Engineer: The target is a bacterial allophanate hydrolase C-terminal domain-containing protein, with this sequence: MYPRSVNTLVGPGHSDSLPAAIARTVPDVVRVAVVGAHLSGQPLNVELVSRGGVLVSETATAGAYRLFALDTVPAKPGLVRDVGGKEVEAEVWELPVAGFGDFVASLPAPMAIGSVELADGTWVSGFTCERHALEGAEDITAFGGWRAFLGRAE

The starting minibinder is: SKLEARYLYVAIMYILNQMFGELQAEHREVVEKLKKGEGDEKALKKRLKELDAQIDALDEAHNAVQKAFLAIMAKLSQ

Predicted complex (target, then binder):
């Protein structure tokens, strides 16, 4: 039998620092749920595509979300997990890690990245907003999605 | 490097998303029991308040992590 198989050695197998070990296990792509201006056909969708984004699913959030029309210029929705919530129309995009990082760095206030439950029960990063932006915002959950809301006036 | 910062941010987000999922799954179970009148109503309402507080704290942590990431990225761009 081998009394010792491997010394502390040069090359693979020696201890990594915690950040390096984490980076080695993180997938090269990130899934992001979008519900507003970044949806297909919406003005900011190009921000996903230009950063290497690929549409992977047309879906909805879990039935636990409310959607609000924020008083921003341009108008954007705020997504909130709350009682009386419904499924909200969503798309899931995958971005390379670098593209996702650049995307997050480009988000204007009050937009933020949070955790969103999809209709299939999975949790992904998604758009949220800072709480103060919801003050006085119109609850548009009944429309079922941002694109339906925008089409309300025909 | 900027790339290392991005990978660290993504790793933290995966952990936070999993924690949200676990807390919200328990929250859902408690709500369903209250809806059906199952179990100790007083204990379930207490647990629900605890879960709400834990979820709120997790939201604050998520925002703090994003803010730190943005600050690091800005520093690395100088």
């Amino acid at each position: 039998m081998y009394p010792r198989s491997v010394n502390t050695l040069v090359g693979p197998g020696h201890s990594d620092s915690l950040p390096a070990a984490i980076a080695r296990t993180v997938p090269d792509v990130v899934r992001v749920a979008v519900v507003g201006a970044h949806l297909s056909g919406q003005p900011l969708n190009v921000e996903l595509v230009s950063r290497g984004g690929v549409l992977v699913s047309e879906t909805a959030t879990a039935g636990a979300y409310r959607l609000f029309a924020l008083d921003t210029v341009p108008a954007k929705p705020g997504l909130v997990r709350d009682v009386g919530g419904k499924e909200v129309e969503a798309e899931v995009w995958e971005l390379p890690v670098a593209g996702f990082g650049d995307f997050v760095a480009s988000l204007p206030a009050p937009m933020a990245i949070g955790s969103v439950e999809l209709a299939d029960g999975t949790w992904v990063s998604g758009f949220t907003c800072e709480r103060h932006a919801l003050e006085g915002a119109e609850d548009i959950t009944a429309f079922g999605g941002w694109r339906a809301f925008l089409g309300r006036a025909e | 490097s900027k790339l290392e910062a991005r990978y660290l941010y993504v790793a933290i987000m995966y952990i936070l998303n999993q924690m949200f999922g676990e807390l919200q799954a328990e929250h859902r179970e408690v709500v369903e029991k209250l809806k059906k009148g199952e179990g100790d109503e007083k204990a379930l309402k207490k647990r629900l308040k605890e879960l709400d507080a834990q979820i709120d704290a997790l939201d604050e942590a998520h925002n703090a992590v994003q803010k730190a990431f943005l600050a690091i990225m800005a520093k690395l761009s100088q």

Analyst: All structures and binding outcomes here are computational predictions, not measurements.

Engineer: The first round puts Q66A in the binder's second helix. How does it fare?

Analyst: It ranks far worse than the start. Q66 rests against target V104 and A112 and hydrogen-bonds to the backbone of I113, whereas the alanine variant cannot be placed on the target with confidence. A lone methyl group is probably too small to fill this site. The start remains our template, the best design so far.

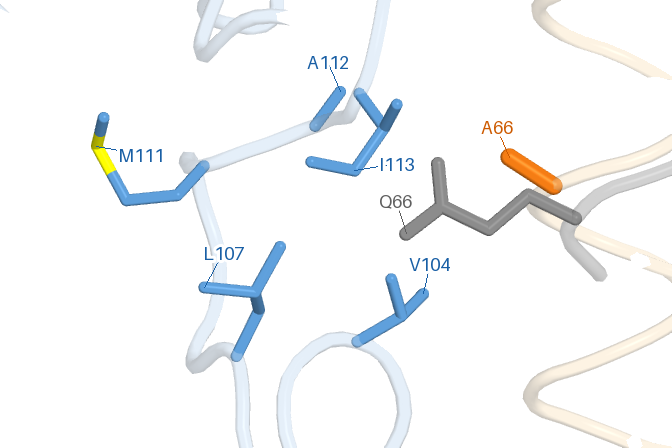
Q66A is shown near target V104, A112 and I113, with the old side chain gray, the new one orange and target residues blue. Only one of the repeated predictions is pictured each time, with dashes for its possible hydrogen bonds; a bond that most other predictions lack is treated as absent in the text.

Engineer: What about R6T, in the first helix?

Analyst: It is predicted to boost binding greatly and becomes the template. R6 lies against target A98 and G101 and forms a salt bridge with D102. T6 gives up that bridge and touches target V97 and G101, while binder L3 gains target A98 and binder V10 loses V97. A compact side chain may let the helix settle more comfortably, outweighing the lost charge pair.

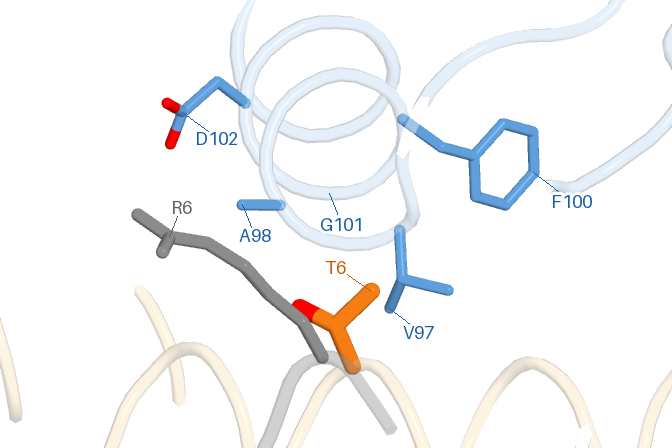
R6T is shown with target V97, A98, G101 and D102.

Engineer: Back at binder position 66, what does Q66F do?

Analyst: It ranks higher and is carried forward. In the template, glutamine touches target I113 and bonds to its backbone. Phenylalanine cannot make that bond, but it spreads across target V104, A112 and I113. Together with the alanine result, this suggests that covering the nonpolar patch matters more than the hydrogen bond.

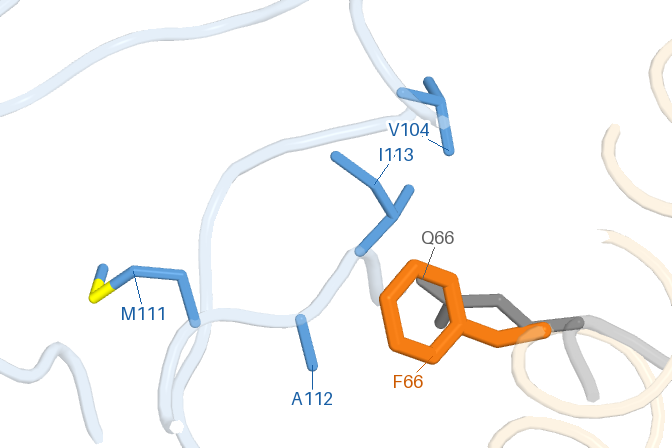
Q66F is shown with target V104, M111, A112 and I113.

Engineer: And Q24Y with N63Y, one on each helix?

Analyst: The pair outperforms the template in silico, so both are kept. Y24 meets target R81 and W123 as glutamine does, though a flat ring may suit those flat groups better. N63 has no steady partner, while Y63 reaches target E130 and hydrogen-bonds to it. Because the substitutions arrive together, neither can take the credit alone.

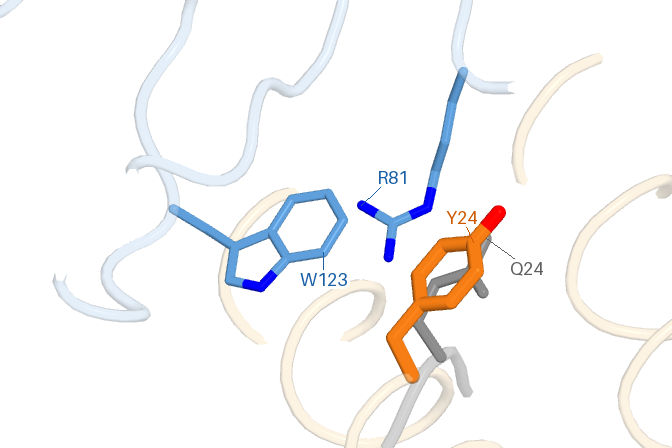
Q24Y is shown with target R81 and W123.

Engineer: How does Y7Q, in the first helix, compare?

Analyst: It ranks about the same, and the template stands. Y7 contacts target A23, V26 and V97 and hydrogen-bonds to D28. Glutamine retains only A23, and binder E4 also loses target P19. The contacts do not explain why these losses cost so little.

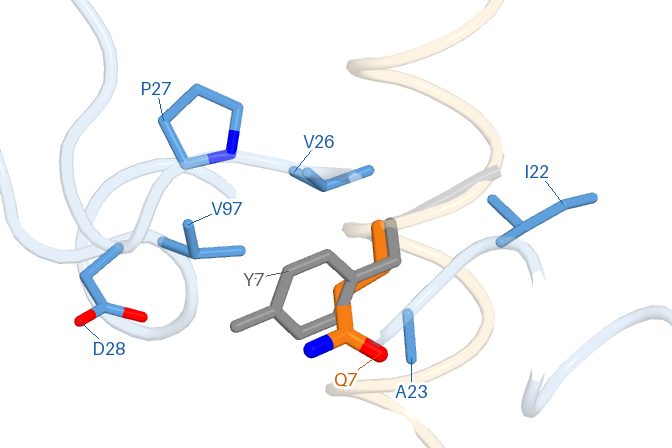
Y7Q is shown with target A23, V26, D28 and V97.

Engineer: What happens with E4T, near the binder's N-terminus?

Analyst: It is equivalent by the score, so E4 stays. Both glutamate and threonine lean on target P19, which suggests that this contact has no need of a negative charge.

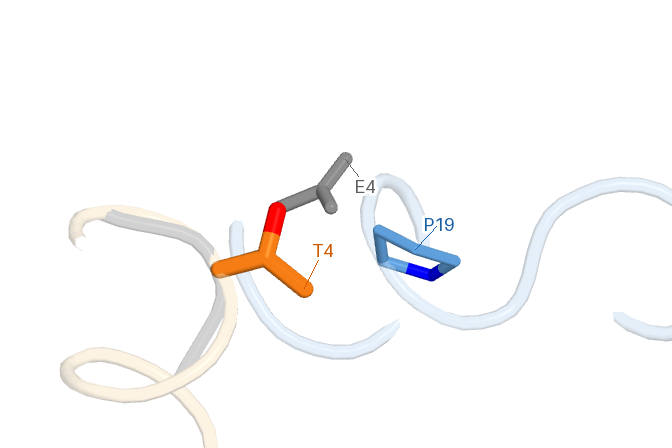
E4T is shown beside target P19.

Engineer: Suppose E4H is combined with Y24F.

Analyst: The rank hardly moves, and neither is adopted. Histidine keeps the contact with target P19, phenylalanine keeps target R81 and W123, and binder Y63 picks up target A112. The hydroxyl of binder Y24 looks dispensable, although the two substitutions could offset each other.

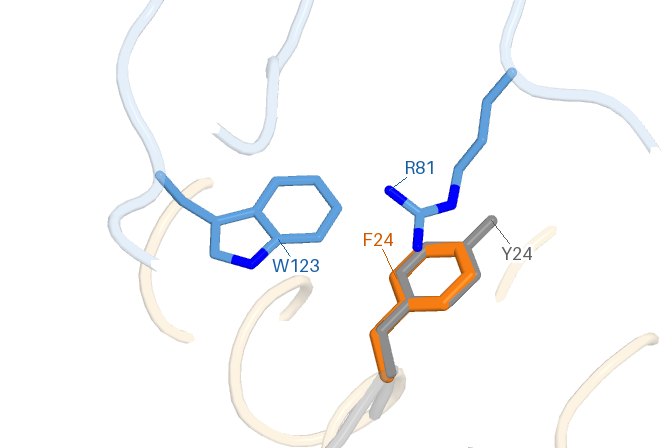
Y24F is shown with target R81 and W123.

Engineer: What does Y7I give?

Analyst: Predicted binding is essentially unchanged, so Y7 remains. Isoleucine holds on to target A23 and V26 but loses V97 and the hydrogen bond to D28. As with glutamine, it appears that neither the ring nor that bond is required.

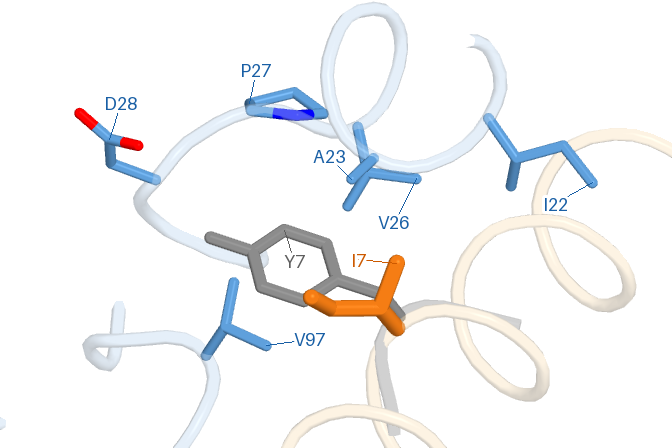
Y7I is shown with target A23, V26, D28 and V97.

Engineer: And L8V, one residue along?

Analyst: It ranks level with the template and is left out. L8 only grazes target I22, whereas valine sits against target P19, and binder Y63 again gains target A112. Exchanging one nonpolar side chain for another seems to matter little at this fringe position.

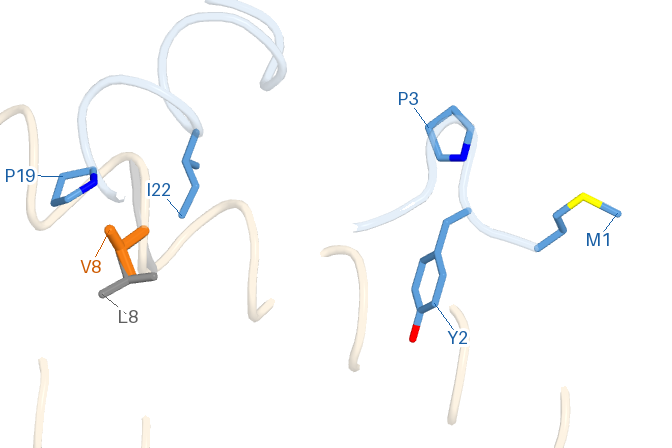
L8V is shown with target P3, P19 and I22.

Engineer: This round pairs F20E in the first helix with F66M in the second. What is the result?

Analyst: It is predicted to diminish binding, so both phenylalanines stay. E20 still touches target S115 and W123, but puts a charge where a ring lay against the tryptophan. M66 keeps target A112 and I113 while losing V104. Binder N17 also loses its packing against target W123 and V124, and binder K67 its salt bridge to target E130. Poorer nonpolar coverage at either substituted site could be responsible.

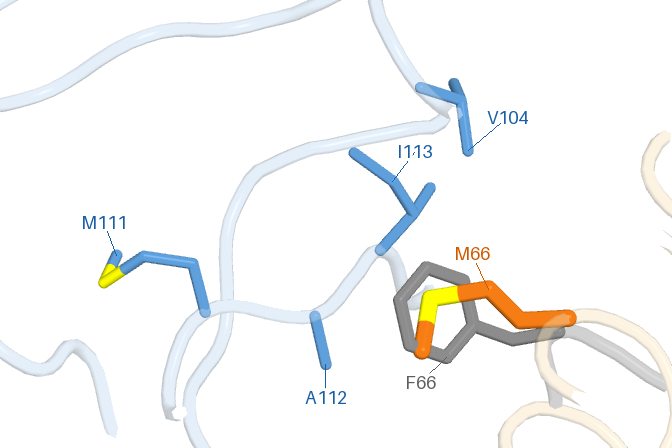
F66M is shown with target V104, A112 and I113.

Engineer: How about I15R with F20Y, both in the first helix?

Analyst: They perform on a par with the template in silico and are not kept. Neither isoleucine nor arginine at binder position 15 has a lasting target contact, which may be why the charge is tolerated. Y20 meets target S115 and W123 just as F20 does.

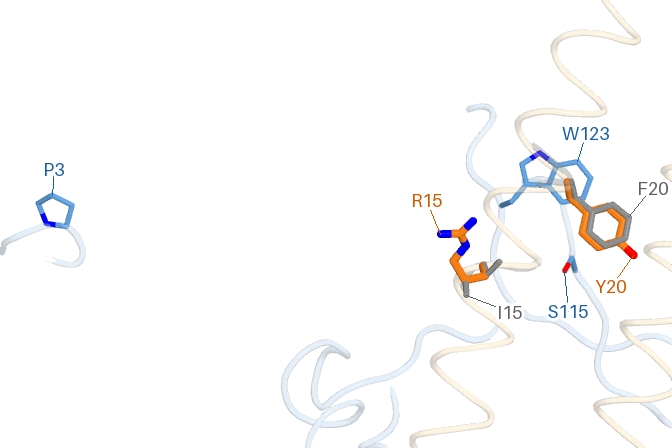
F20Y and I15R are shown with target P3, S115 and W123.

Engineer: And F20Y by itself?

Analyst: It also ranks about the same, leaving F20 in place. The ring still lies against target S115 and W123, although binder H62 and M73 lose their packing against target S115 and G101, respectively. The site seems to accept either aromatic side chain, with no benefit from the hydroxyl.

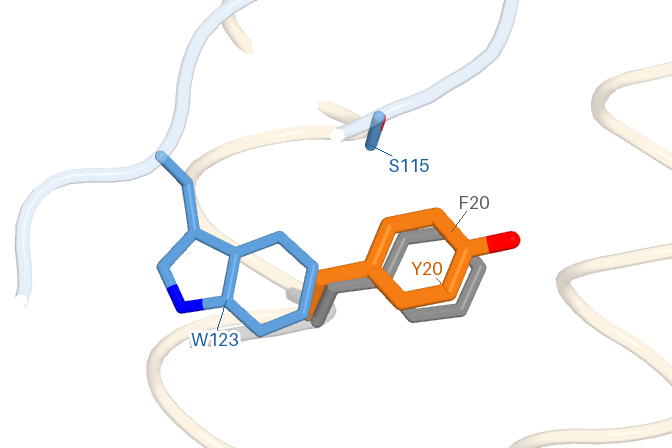
F20Y is shown with target S115 and W123.

Engineer: What does T6S do?

Analyst: It is comparable by the score, and T6 is retained. Lacking threonine's methyl group, serine only brushes target V97 and G101. Nearby contacts shift both ways: binder Y9 and V10 gain target V104 and V97, while binder M13 and M73 lose target F100 and G101. This fits the idea that being small is what chiefly counts here.

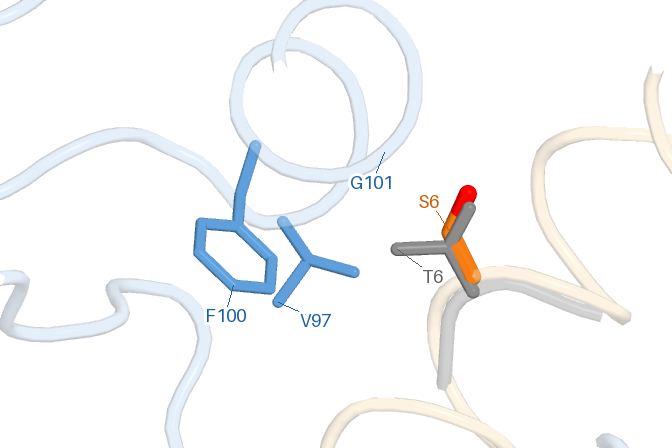
T6S is shown with target V97, F100 and G101.

Engineer: Further along that helix, how does A11I fare?

Analyst: It makes no real difference to the rank, so A11 stays. Alanine scarcely reaches target I22 and V26, and isoleucine makes firmer contact with both. However, binder V10 loses target V26, so the extra bulk may simply redistribute the packing.

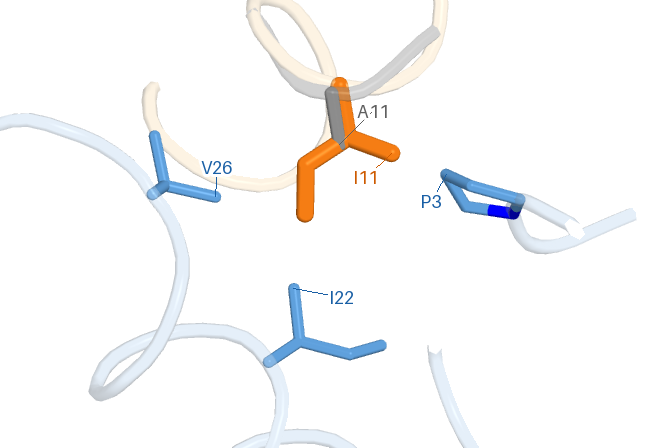
A11I is shown with target P3, I22 and V26.

Engineer: What about L8P together with Y24D?

Analyst: That variant ranks far lower and is dropped. In the template, L8 skims target I22 and Y24 rests on target R81 and W123. The variant has no reliable bound arrangement, so its contacts cannot be read. Proline may disrupt the first helix because it lacks a backbone amide hydrogen, and aspartate replaces a broad ring with a short, charged group. Either or both could account for the fall.

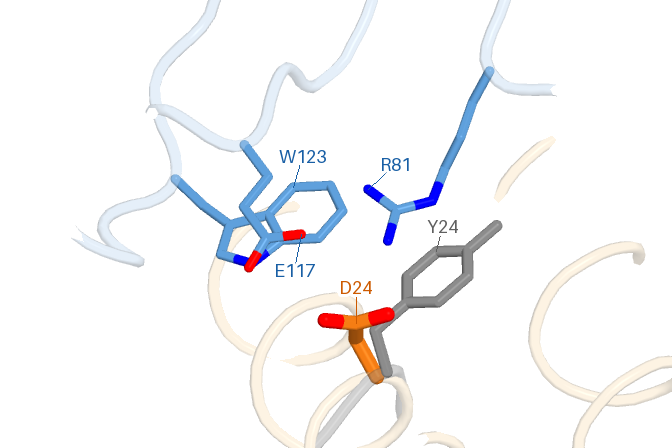
Y24D is shown near target R81, E117 and W123, with the variant overlaid on the template's pose.

Engineer: How do L3E and Y9E, both in the first helix, turn out?

Analyst: They are inferior by the score, and the template holds. L3 contacts target A98 and Y9 contacts target F100, but neither glutamate finds a steady partner. Carboxylates are probably a poor match for these nonpolar surfaces, though the pairing hides how much each contributes.

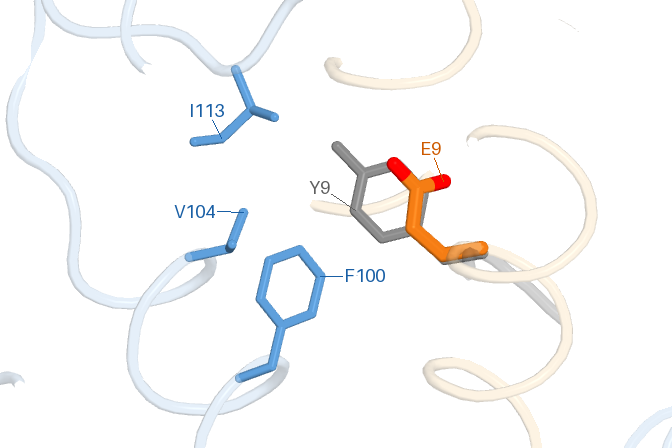
Y9E is shown with target F100, V104 and I113.

Engineer: What happens when T6R is joined by H62W in the second helix?

Analyst: The combination underperforms in silico and is set aside. R6 recovers its salt bridge to target D102 and bonds to the backbone of A98, while binder L3 loses its contact with that alanine. H62 touches target G114 and hydrogen-bonds to S115; tryptophan loses the bond and spreads over target A112, I113, G114 and T128. The earlier R6T result makes arginine a plausible cause, but the tryptophan's own effect is unresolved.

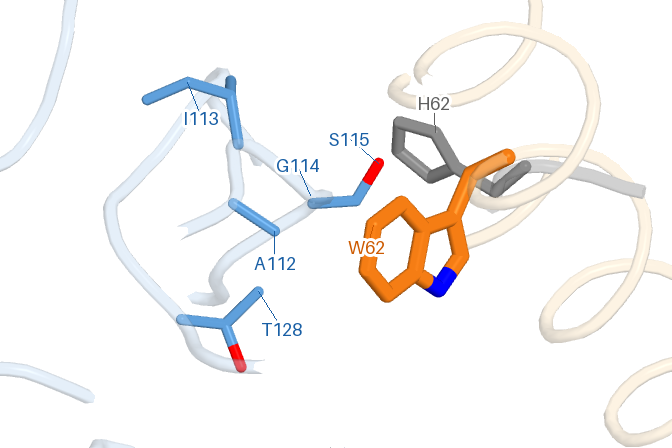
H62W is shown with target A112, I113, G114, S115 and T128.

Engineer: And L8K with M13F, in the first helix?

Analyst: Predicted binding stays about where it is, so neither is carried forward. Lysine gives up leucine's faint contact with target I22, and phenylalanine meets target F100 as methionine does. Binder Y9 loses F100 and binder Y7 loses target A23, among other shifts. The new ring may make up for Y9 on that nonpolar surface.

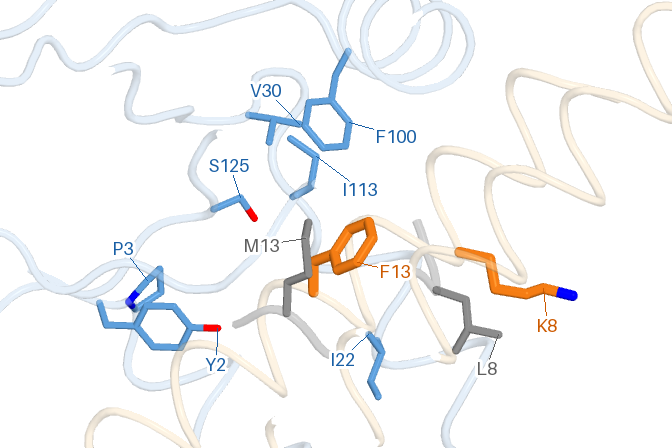
M13F and L8K are shown with target I22, V30, F100 and I113.

Engineer: What do the second-helix neighbours H62N and Y63S do?

Analyst: They rank alongside the template, which is unchanged. Asparagine preserves histidine's hydrogen bond to target S115 without its packing. Serine loses tyrosine's hold on target E130, and binder K67 loses its salt bridge there too. The E130 contacts therefore look optional, which hints, without proof, that Q24Y matters more than N63Y in their shared gain.

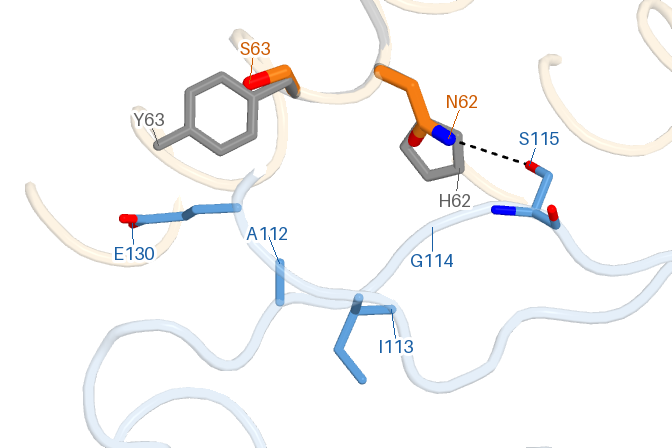
H62N and Y63S are shown with target G114, S115 and E130.

Engineer: Which design is best overall?

Analyst: The template carrying R6T, Q24Y, N63Y and Q66F ranks far better than the start, and its interface is predicted with confidence. Its sequence is: SKLEATYLYVAIMYILNQMFGELYAEHREVVEKLKKGEGDEKALKKRLKELDAQIDALDEAHYAVFKAFLAIMAKLSQ

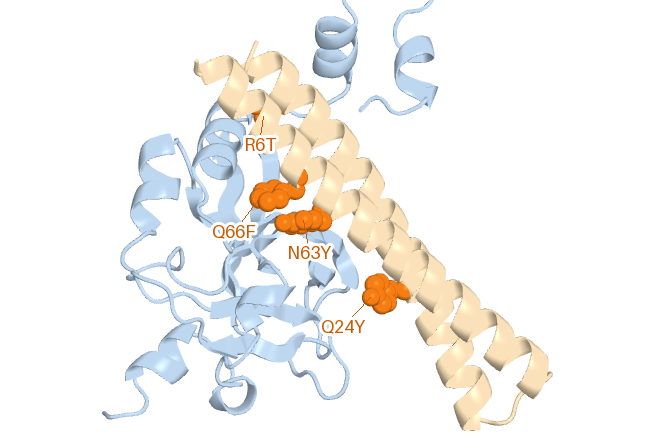
The whole complex is shown with the target pale blue, the binder pale orange and the side chains that differ from the start as orange spheres.

Engineer: So what does this target want from a binder?

Analyst: The predictions most clearly favor a small side chain, threonine or serine, at binder position 6, facing target V97 and G101, and a large nonpolar ring at position 66, covering target V104, A112 and I113. They also appear to favor phenylalanine or tyrosine at binder positions 20 and 24, around target W123, and nonpolar surfaces at positions 3 and 9, against target A98 and F100, though that evidence comes mostly from paired substitutions.

In the modelled complex, binder V10, F69 and L70 add nonpolar packing, binder N17 bonds to target S115 and S125, and binder R28 pairs with target E117, but no round varies them. Histidine or asparagine at binder position 62 supplies another bond to target S115. Binder positions 4, 7, 8, 11, 13, 15 and 63 allow some latitude.

The predictions argue against alanine at binder position 66 and arginine at 6, despite its salt bridge. With less certainty about each individual substitution, they also disfavor proline within the first helix and acidic side chains at binder positions 3, 9, 20 and 24.